# Designing an antibody against a Rieske domain-containing protein

The target is a Rieske domain-containing protein from Planctomycetaceae; such domains typically hold an iron-sulfur cluster. The binder is an antibody Fv, one heavy and one light variable domain, each numbered sequentially.

Target sequence: MRFVPLVAVTDFPPGSAGEYVVEGRIIALFHREEGLFAVEGMCLHAGGPIARGAVQGCLVTCPWHGWQYDLRSGEHALNPRLKLQSFRTHVIDGMICVEWPEADG

Starting antibody, heavy and light chains: VH: EVQLVESGGGLVQPGGSLRLSCAASGFSIIFRFIHWVRQAPGKGLEWVASIYPAFGKTYYADSVKGRFTISADTSKNTAYLQMNSLRAEDTAVYYCARFISESINTVNLAFAYWGQGTLVTVSS VL: DIQMTQSPSSLSASVGDRVTITCRASQSVYNALAWYQQKPGKAPKLLIYSASTLQSGVPSRFSGSRSGTDFTLTISSLQPEDFATYYCQQLVRNPLTFGQGTKVEIK

This is the structural model for those sequences.
């Protein structure tokens, strides 16, 4: 595993959401009071931007067609078999990083 | 054995310039925030500037913007504070500092590592 | 900018006393608050981070708590080595502001 830096935590206070590209994939990052959450940035329905969705607690609503996901698990709120990939985050000396697999193994 | 050692303090006249150094050992500064914090004689602590060397990302307190420049030389593992247009109110002990280490899925920040400080006196 | 207001500015206490220092943020800083101890001629020393987490090597007589934007540092039984100035600091966003300090003096 390697750590890809995304944003300084002091630029990303609680309530922040952002979109980041890591090796061709869009990652949606959220800073909630419950913690940091990173999920796939494209909604499973039509690819809508998860990072621009309204958040209440740990539920995010895709702005295109209203699909809701639990940020903690990536699971769709009504059908947990539908799931955004979740990514572990690390704060390394004040930088928010995402855990990313090595290219080979 | 994380260590931070400041140097370059001294006596300087108002309007003058001075460059402070923060030499780091026991870790590489390239992917670490390095900070400057100052303390005027008999006064409290004031954050001054921060740098993340890998991106060249810098942050400044309003009191020093346009006059101070933070930089880093990763080959020397050293951060610098270039202080221009110095004023009497810049008189202080200047510390460099580093955040605490890693946390997972949560945010834990504080200045866990400090140098010994270097005194800057701005006086006629 | 987020202002951090400490009280009291100074206090006198005896060895063995319970000491309480408070710090109020002008807006929410969540749990992003640290406490430091500083002795004359020395750099600050981290005591508490994330409002209530004790730094490694810090005696258990030190504790921190949060109620909304009000933060408290408590020394349960003051020791001779605890006479110092104490600072709080918010770390939620730049500028990373400190409280003005609380000097704890021997009575």
């Amino acid at each position: 595993m390697r750590f890809v830096p995304l944003v300084a935590v002091t630029d990303f206070p609680p309530g922040s959401a952002g979109e980041y590209v890591v090796e061709g994939r869009i990652i949606a990052l959220f800073h909630r009071e419950e913690g940091l959450f990173a999920v796939e940035g494209m909604c499973l329905h039509a690819g809508g931007p998860i990072a621009r969705g309204a958040v209440q607690g740990c539920l995010v609503t895709c702005p295109w067609h209203g699909w809701q996901y639990d940020l903690r698990s990536g699971e769709h709120a009504l059908n947990p078999r539908l799931k955004l990939q979740s990514f572990r985050t690390h704060v390394i000396d004040g930088m928010i990083c995402v855990e990313w697999p090595e290219a080979d193994g | 054995e994380v260590q931070l050692v400041e140097s370059g303090g001294g006596l300087v006249q108002p309007g003058g310039s001075l460059r402070l150094s923060c030499a780091a050992s026991g870790f590489s500064i390239i992917f670490r925030f390095i900070h400057w914090v100052r303390q005027a004689p008999g006064k409290g602590l004031e954050w001054v500037a921060s740098i993340y060397p890998a991106f060249g990302k810098t942050y400044y307190a309003d009191s020093v913007k346009g006059r101070f420049t933070i930089s880093a030389d990763t080959s020397k593992n050293t951060a610098y504070l270039q202080m221009n247009s110095l004023r009497a109110e810049d008189t202080a002990v200047y510390y460099c500092a580093r955040f605490i280490s890693e946390s997972i899925n949560t945010v834990n920040l504080a200045f866990a590592y400090w140098g010994q400080g270097t005194l800057v006196t701005v006086s006629s | 900018d987020i202002q951090m207001t400490q009280s009291p500015s100074s206090l006198s206490a005896s060895v063995g006393d319970r000491v309480t220092i408070t710090c109020r943020a002008s807006q929410s800083v969540y749990n992003a608050l640290a406490w430091y101890q500083q002795k004359p001629g020395k750099a600050p020393k981290l005591l508490i981070y994330s409002a209530s987490t004790l730094q490694s090597g810090v005696p258990s007589r030190f504790s921190g708590s949060r109620s909304g934007t009000d933060f408290t540092l408590t020394i349960s039984s003051l020791q001779p080595e605890d006479f110092a100035t104490y600072y709080c600091q918010q770390l939620v966003r730049n500028p990373l502001t400190f409280g003005q300090g609380t000097k704890v003096e021997i009575k």

The target site combines a greasy strand (Phe3 to Ala8), a short helix (Val9 to Asp11), a proline pair (Pro13, Pro14) and a edge running from Arg88 to Met95, where Asp93 supplies negative charge. His31 and Leu36 lie alongside. The heavy chain makes most of the starting contacts; the light chain touches the site mainly through Tyr30.

Nothing here comes from the bench: the structures are modelled, and each effect is a computed judgment of the interface. Each step starts from the template, the best design so far.

## 1. Heavy p.Tyr52Met

For the heavy p.Tyr52Met variant, the predicted strength of binding shrinks by a large margin, so the template stays unchanged. Tyr52, in CDR-H2, packs against target Met95, and Met52 does the same. The listed contacts therefore don't explain the drop; the loss of an aromatic, partly polar side chain may matter.

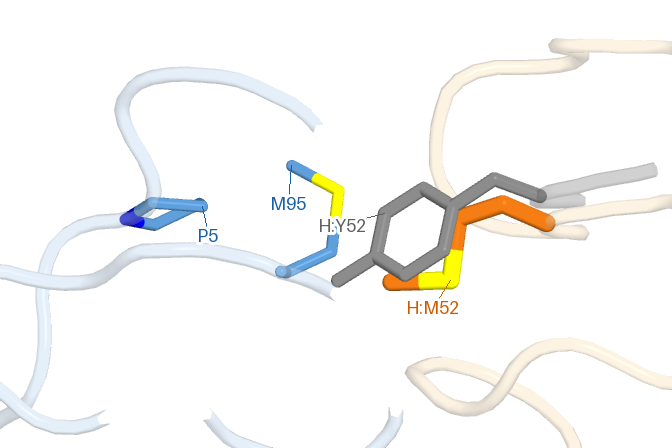
Heavy p.Tyr52Met near target Pro5 and Met95, with the old side chain gray, the new one orange and target residues blue. The close-ups each come from a single predicted structure, whose polar contacts are dashed; the text counts only contacts that most of the models share.

## 2. Heavy p.Arg32Lys, p.Ile104Asn and p.Val107Phe

Together, these three heavy-chain mutations leave the antibody a predicted equally good binder, and the template stays. In CDR-H1, Lys32 keeps the salt bridge to target Asp93, as its matching charge allows. In CDR-H3, Asn104 trades packing on Arg88 and His90 for a backbone pairing with Val91, while Phe107 leaves Val9 and Leu36 for Pro14. Neighboring Thr106 picks up Val9, His31 and Leu36, but Glu102 loses its hydrogen bond to His90 and Ser103 its backbone pairing with Val91. Gains and losses may roughly cancel.

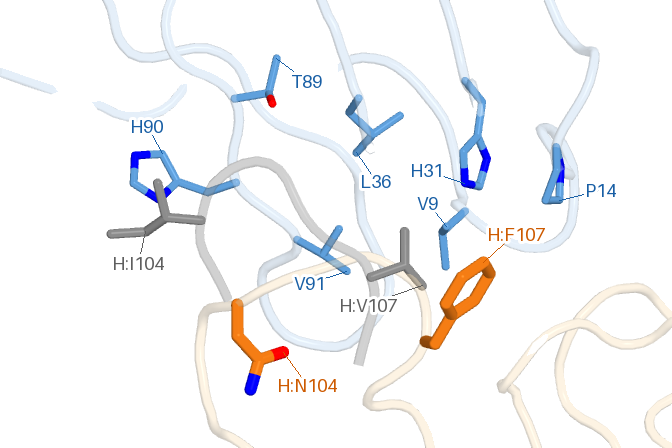
Heavy p.Val107Phe and p.Ile104Asn with target Val9, Pro14, His31, Leu36, Thr89, His90 and Val91.

## 3. Heavy p.Tyr59Phe and p.Ile100Leu, light p.Asn94Tyr

This triple variant's predicted binding to the target falls far below the template's, and none of its mutations is kept. In the template, heavy Tyr59 in CDR-H2 packs on and hydrogen-bonds to target Asp11. Heavy Ile100 only grazes Asp93, and light Asn94, in CDR-L3, only grazes Thr10. The variant's modelled placement is too uncertain to read new contacts. Phe59 lacks the hydroxyl needed for a side-chain hydrogen bond, which may contribute, but the three effects can't be separated.

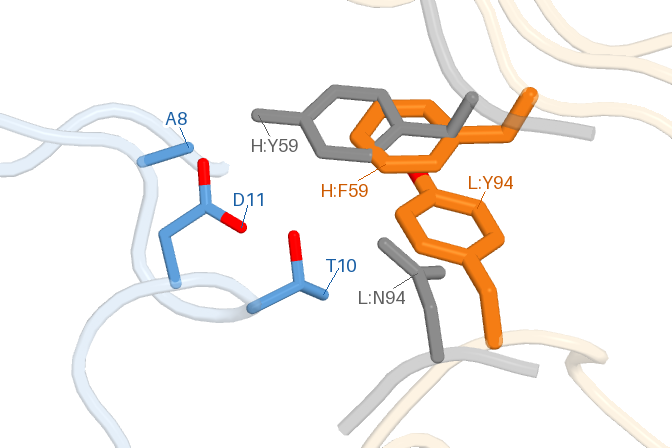
Heavy p.Tyr59Phe and light p.Asn94Tyr with target Ala8, Thr10 and Asp11.

## 4. Heavy p.Tyr52Phe and p.Tyr59His

For this double variant, the strength of binding is expected to shrink greatly; the template stands. Both mutations alter CDR-H2 tyrosines: Tyr52 against target Met95, Tyr59 against Asp11. Again the model settles on no reliable arrangement, so replacement contacts can't be described. Both positions lose a tyrosine hydroxyl, a plausible but unproven part of the cause, and the pair can't be untangled.

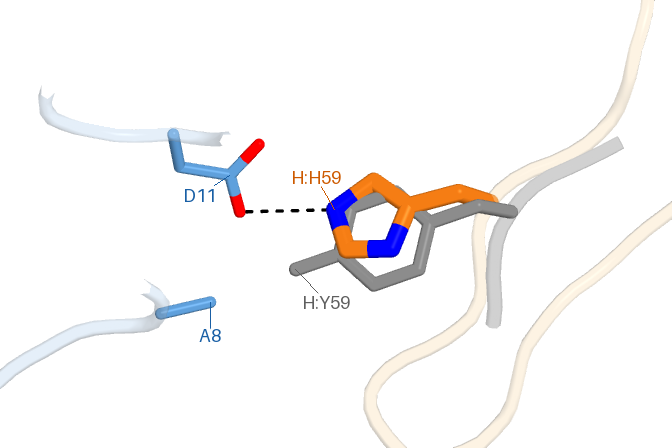
Heavy p.Tyr59His with target Ala8 and Asp11.

## 5. Heavy p.Phe55Asp

Heavy p.Phe55Asp leaves the antibody a weaker binder by prediction, and the template is retained. Phe55, in CDR-H2, packs on target Pro5 and Met95; Asp55 makes no lasting contact with the target. The likely reason is polarity: a small, charged side chain is a poor substitute for a greasy one against proline and methionine.

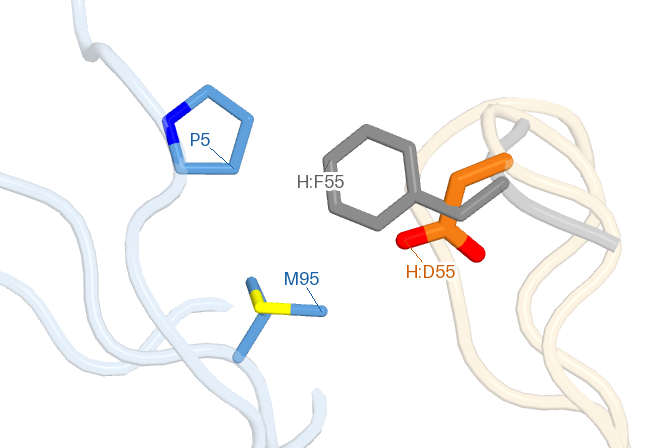
Heavy p.Phe55Asp with target Pro5 and Met95.

## 6. Heavy p.Phe31His

The heavy p.Phe31His variant's predicted binding to the target parallels the template's, and the mutation isn't carried forward. In this template Phe31, in CDR-H1, has no lasting target contact, while His31 just grazes Asp93. With so little contact before or after, a small effect is unsurprising.

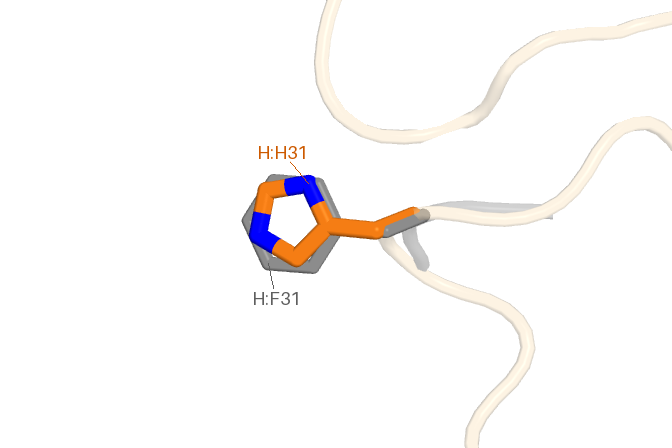
Heavy p.Phe31His, with no target residue close enough to be drawn.

## 7. Heavy p.Phe33Asn and p.Glu102Tyr

For this double variant, the predicted strength of binding grows, and both mutations enter the template. In CDR-H1, Phe33 packs on target Ala8, Gly94 and Met95. Asn33 instead hydrogen-bonds to Asp93 through both its backbone and its side chain, while still packing on Met95. In CDR-H3, Tyr102 keeps Glu102's hydrogen bond to His90 and its packing on His90 and Ile92. Nearby, Tyr52 gains Ala8 and Phe55 gains Leu6 and Val7, though Arg32 gives up its salt bridge to Asp93. Asparagine's polarity plausibly suits Asp93, but the gain belongs to the pair.

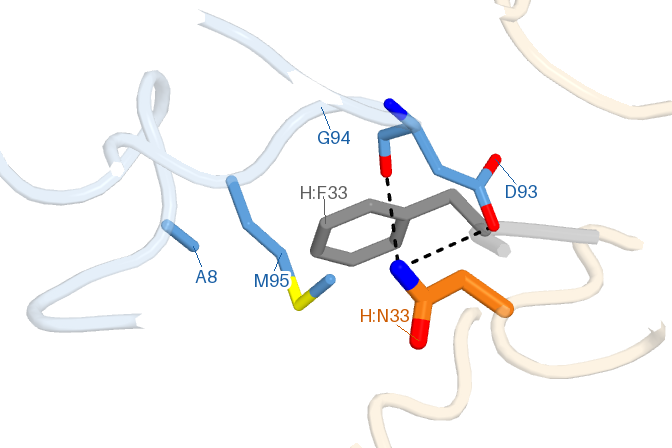
Heavy p.Phe33Asn with target Ala8, Asp93, Gly94 and Met95.

## 8. Heavy p.Ile30Ser

Heavy p.Ile30Ser leaves the antibody a weaker binder, the model predicts, so Ile30 remains. Neither side chain at this CDR-H1 position has a lasting target contact, and Arg32 even gains packing on Asp93. The contacts don't explain the loss; perhaps the greasy isoleucine helps support its own loop.

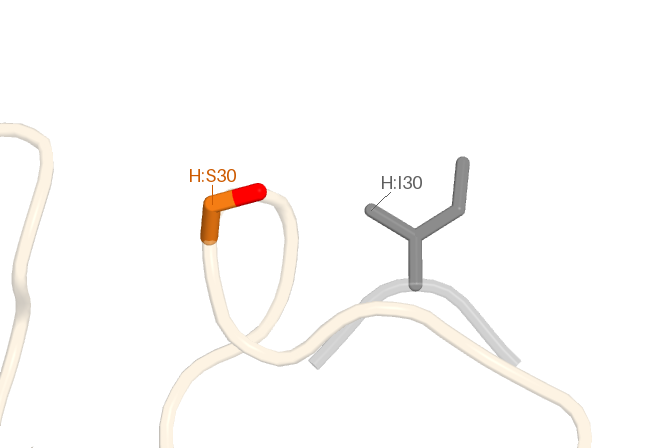
Heavy p.Ile30Ser, with the old binder laid onto the new pose and no target residue close enough to be drawn.

## 9. Heavy p.Phe55Leu

The heavy p.Phe55Leu variant's binding to the target is predicted to outperform the template's, and Leu55 is carried forward. Phe55 now packs on target Pro5, Leu6, Val7, Ala8 and Met95; Leu55 keeps all of these except Leu6. Leucine stays greasy but is smaller, which may fit this patch better.

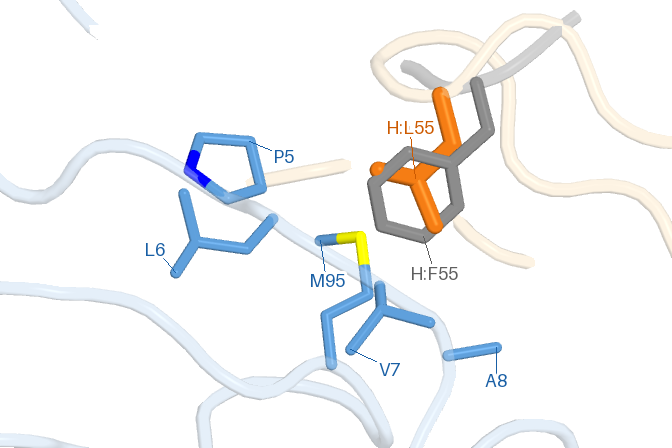
Heavy p.Phe55Leu with target Pro5, Leu6, Val7, Ala8 and Met95.

## 10. Heavy p.Leu55His

For the heavy p.Leu55His variant, the predicted strength of binding shrinks sharply, and Leu55 stays. His55 still packs on target Pro5 and Met95 but loses Val7 and Ala8. Phe31 and Asn33 also lose packing on Met95, and Asn33 one hydrogen bond to Asp93. New contacts to Asp93 from Arg32, Arg98 and Phe99 don't make up for this. Histidine's polarity probably suits the greasy patch poorly.

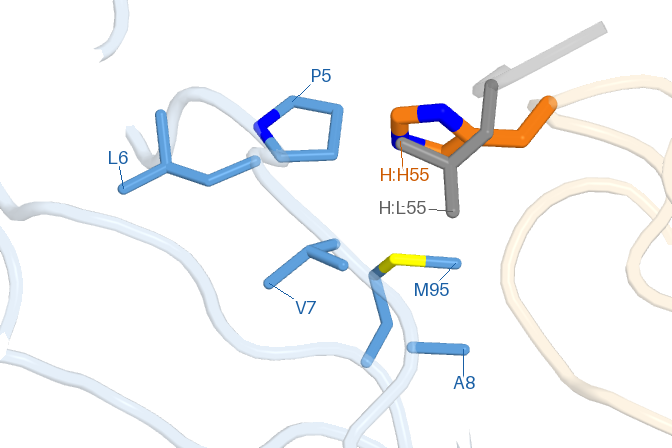
Heavy p.Leu55His with target Pro5, Leu6, Val7, Ala8 and Met95.

## 11. Heavy p.Tyr52Ala, p.Ala54Ser and p.Asn105Lys

Together, these mutations leave the antibody a far weaker binder by prediction, and none is kept. In CDR-H2, Ala52 loses Tyr52's packing on target Ala8 and Met95, while Ser54, like Ala54, makes only glancing contact. In CDR-H3, Lys105 keeps the backbone pairing with Leu36 and Thr89 but loses the side-chain hydrogen bonds to Thr89, packing on Phe37 instead. Phe31 also loses Pro5, Ile92 and Met95. Alanine's small size likely costs contact, though the three effects remain entangled.

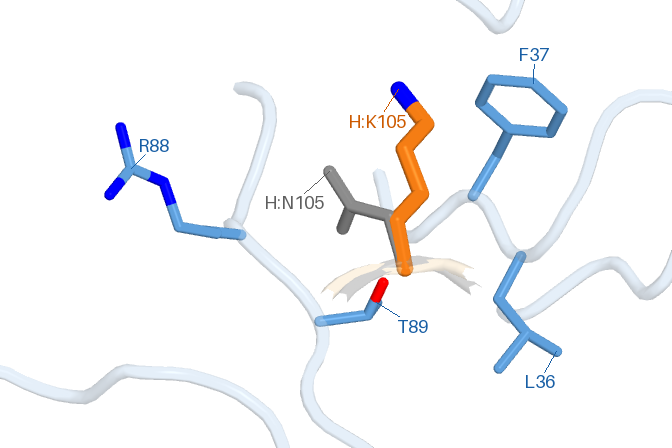
Heavy p.Asn105Lys with target Leu36, Phe37, Arg88 and Thr89.

## 12. Heavy p.Asn33Ser and p.Asn105Ser

This double variant's binding to the target is predicted to underperform the template's, so both asparagines stay. Ser33 keeps side-chain hydrogen bonds to target Asp93 but loses the backbone one and the packing on Asp93 and Met95. Ser105 keeps its bonds to Thr89 but not the backbone pairing with Leu36. Arg32 regains its salt bridge to Asp93, without rescuing the design. Serine's smaller size may explain the lost packing; the pair alone can't say which position matters more.

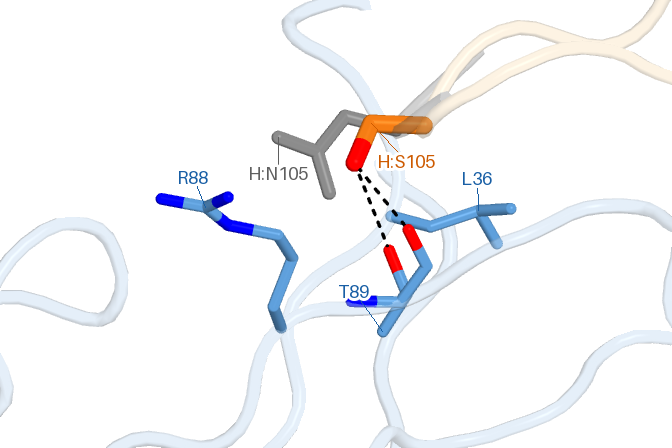
Heavy p.Asn105Ser with target Leu36, Arg88 and Thr89.

## 13. Heavy p.Arg32Gln and p.Tyr102Phe, light p.Tyr30Lys

For this triple variant, the predicted strength of binding persists, and the template is left as it is. Heavy Gln32 grazes target Asp93 just as Arg32 does. Heavy Phe102 loses the hydrogen bond to His90, keeps packing on His90 and Ile92, and adds Phe3. Light Lys30, in CDR-L1, still packs on Pro14. Heavy Asn105 loses its pairing with Leu36 and its side-chain bonds to Thr89. Added aromatic packing may offset lost hydrogen bonds.

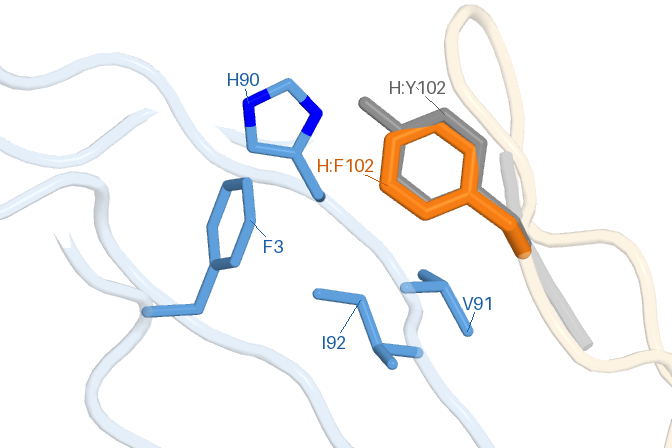
Heavy p.Tyr102Phe with target Phe3, His90, Val91 and Ile92.

## 14. Heavy p.Asn33Ser

Heavy p.Asn33Ser, now alone, leaves the antibody a weaker binder in the model's estimate, and Asn33 stays. Ser33 retains only a side-chain hydrogen bond to the backbone of target Asp93. Phe31 loses Pro5, Ile92 and Met95, while Arg32 regains its salt bridge to Asp93. The smaller serine probably can't replace all that asparagine does here.

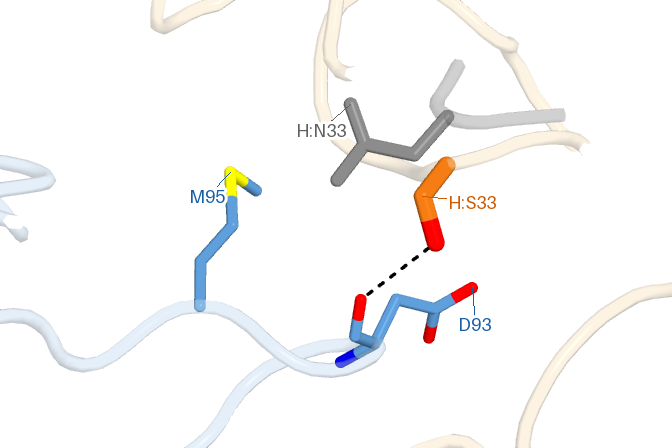
Heavy p.Asn33Ser with target Asp93 and Met95.

## 15. Heavy p.Arg32Leu and p.Ile104Glu, light p.Ala32Met

This triple variant's predicted binding to the target outperforms the template's, and all three mutations are carried forward. Heavy Glu104 keeps Ile104's packing on target His90 and adds a salt bridge to Arg88, a sensible match of opposite charges. Heavy Leu32 grazes Asp93 as Arg32 does. Light Met32, in CDR-L1, packs on Pro14, which Ala32 doesn't reach. The gain can't be divided among them.

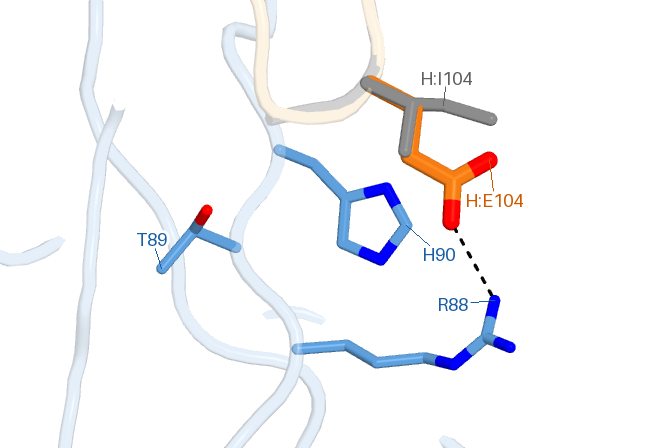
Heavy p.Ile104Glu with target Arg88, Thr89 and His90.

## 16. Light p.Val92Trp

For the light p.Val92Trp variant, the strength of binding is predicted to shrink, and Val92 stays. Val92, in CDR-L3, brushes target Val9, Thr10 and Pro13; Trp92 packs firmly on Pro13 and Pro14. More contact yet a poorer prediction means the contacts don't explain the result, though tryptophan's bulk may be hard to accommodate.

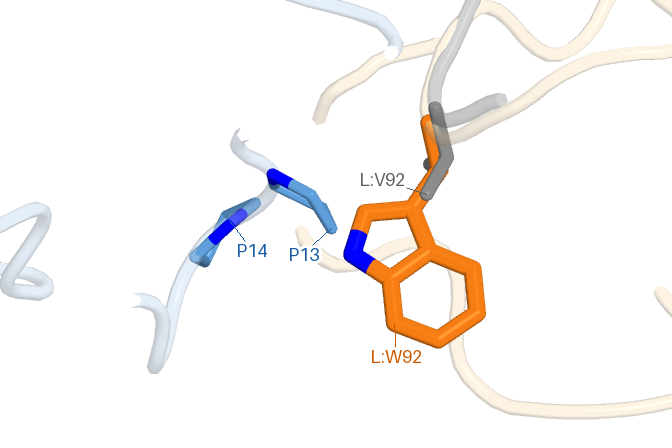
Light p.Val92Trp with target Pro13 and Pro14.

## 17. Heavy p.Asn33Phe and p.Tyr102Glu, light p.Asn94Tyr

Together, these mutations leave the antibody a much weaker binder by prediction, and the template holds. Heavy Phe33 packs on target Ala8, Gly94 and Met95 but loses every Asn33 hydrogen bond to Asp93. Heavy Glu102 keeps its bond to His90 but no longer packs there. Phe31 loses Pro5, Ile92 and Met95. Light Tyr94 gains packing on Thr10, and heavy Lys57 a salt bridge to Asp11, without compensating. Losing polar contact with Asp93 is a likely factor, not an isolated one.

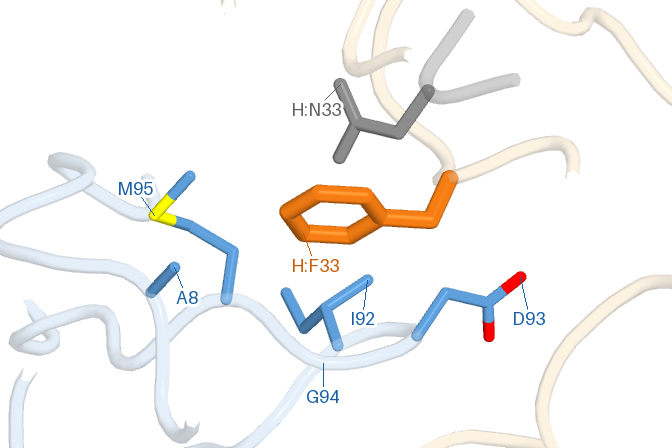
Heavy p.Asn33Phe with target Ala8, Ile92, Asp93, Gly94 and Met95.

## 18. Heavy p.Asn33Tyr, p.Ser101Gly and p.Tyr102Phe

This triple variant's binding to the target is predicted to fall far short of the template's, and no mutation is kept. Tyr33 packs on target Ala8, Gly94 and Met95 but, like Phe33, loses the hydrogen bonds to Asp93. Gly101 keeps Ser101's backbone pairing with Asp93. Phe102 swaps the bond to His90 for packing on Phe3, and Phe31 again loses its three contacts. The large aromatic ring at position 33 is a plausible culprit, but the mutations come together.

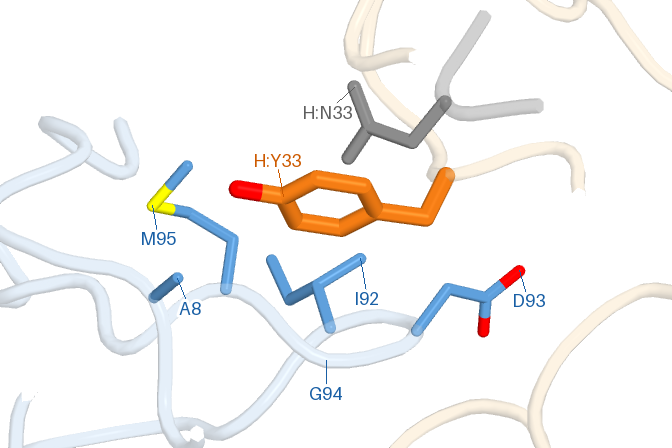
Heavy p.Asn33Tyr with target Ala8, Ile92, Asp93, Gly94 and Met95.

## The final design

The best design is the template from step 15, predicted to be far better than the starting antibody. It carries heavy p.Arg32Leu, p.Phe33Asn, p.Phe55Leu, p.Glu102Tyr and p.Ile104Glu, plus light p.Ala32Met.

Final antibody, heavy and light chains: VH: EVQLVESGGGLVQPGGSLRLSCAASGFSIIFLNIHWVRQAPGKGLEWVASIYPALGKTYYADSVKGRFTISADTSKNTAYLQMNSLRAEDTAVYYCARFISYSENTVNLAFAYWGQGTLVTVSS VL: DIQMTQSPSSLSASVGDRVTITCRASQSVYNMLAWYQQKPGKAPKLLIYSASTLQSGVPSRFSGSRSGTDFTLTISSLQPEDFATYYCQQLVRNPLTFGQGTKVEIK

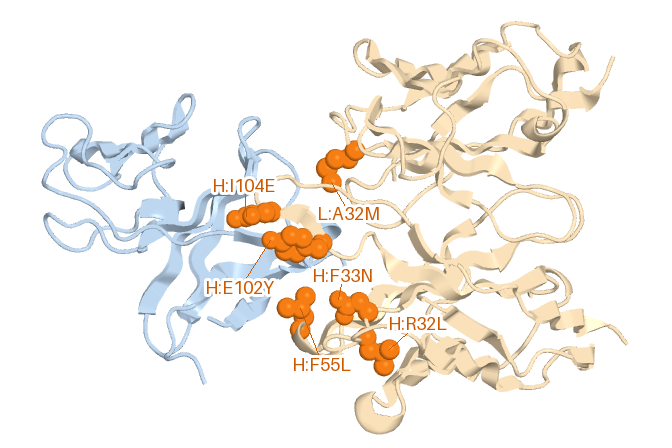
The whole final complex, with the target pale blue, the binder pale orange and the side chains that differ from the start as orange spheres.

## What this target wants from a binder

The predictions favor a heavy chain that meets Asp93 with polar groups and the strand beside it with greasy ones. At heavy 33, asparagine is the best choice tried: serine alone is worse, and phenylalanine and tyrosine fail in combinations. At heavy 55, facing Pro5, Val7, Ala8 and Met95, leucine is favored over phenylalanine, while aspartate and histidine are best avoided.

Tyrosine is the safe choice at heavy 52, where methionine alone costs a great deal. It is also the prudent choice at heavy 59, beside Asp11, though changes there are tested only in company. Asparagine at heavy 105 bonds well with Thr89, but its replacements are likewise never tested alone.

Heavy 102 seems to want an aromatic residue near His90 and Ile92, with tyrosine's hydrogen bond helpful but perhaps not essential. Glutamate at heavy 104 makes good sense opposite Arg88, although its benefit isn't isolated. Heavy 32 tolerates several side chains, so a positive charge there looks dispensable. Heavy Arg98 keeps its salt bridge to Asp93 in the final model, but it is never varied.

On the light chain, methionine at 32 may help against Pro14, and tryptophan at 92 is best avoided. Finally, contact alone is an unreliable guide: heavy Ile30 matters without touching the target, and light Trp92 adds packing yet scores as a loss. All of this remains prediction until binding is measured.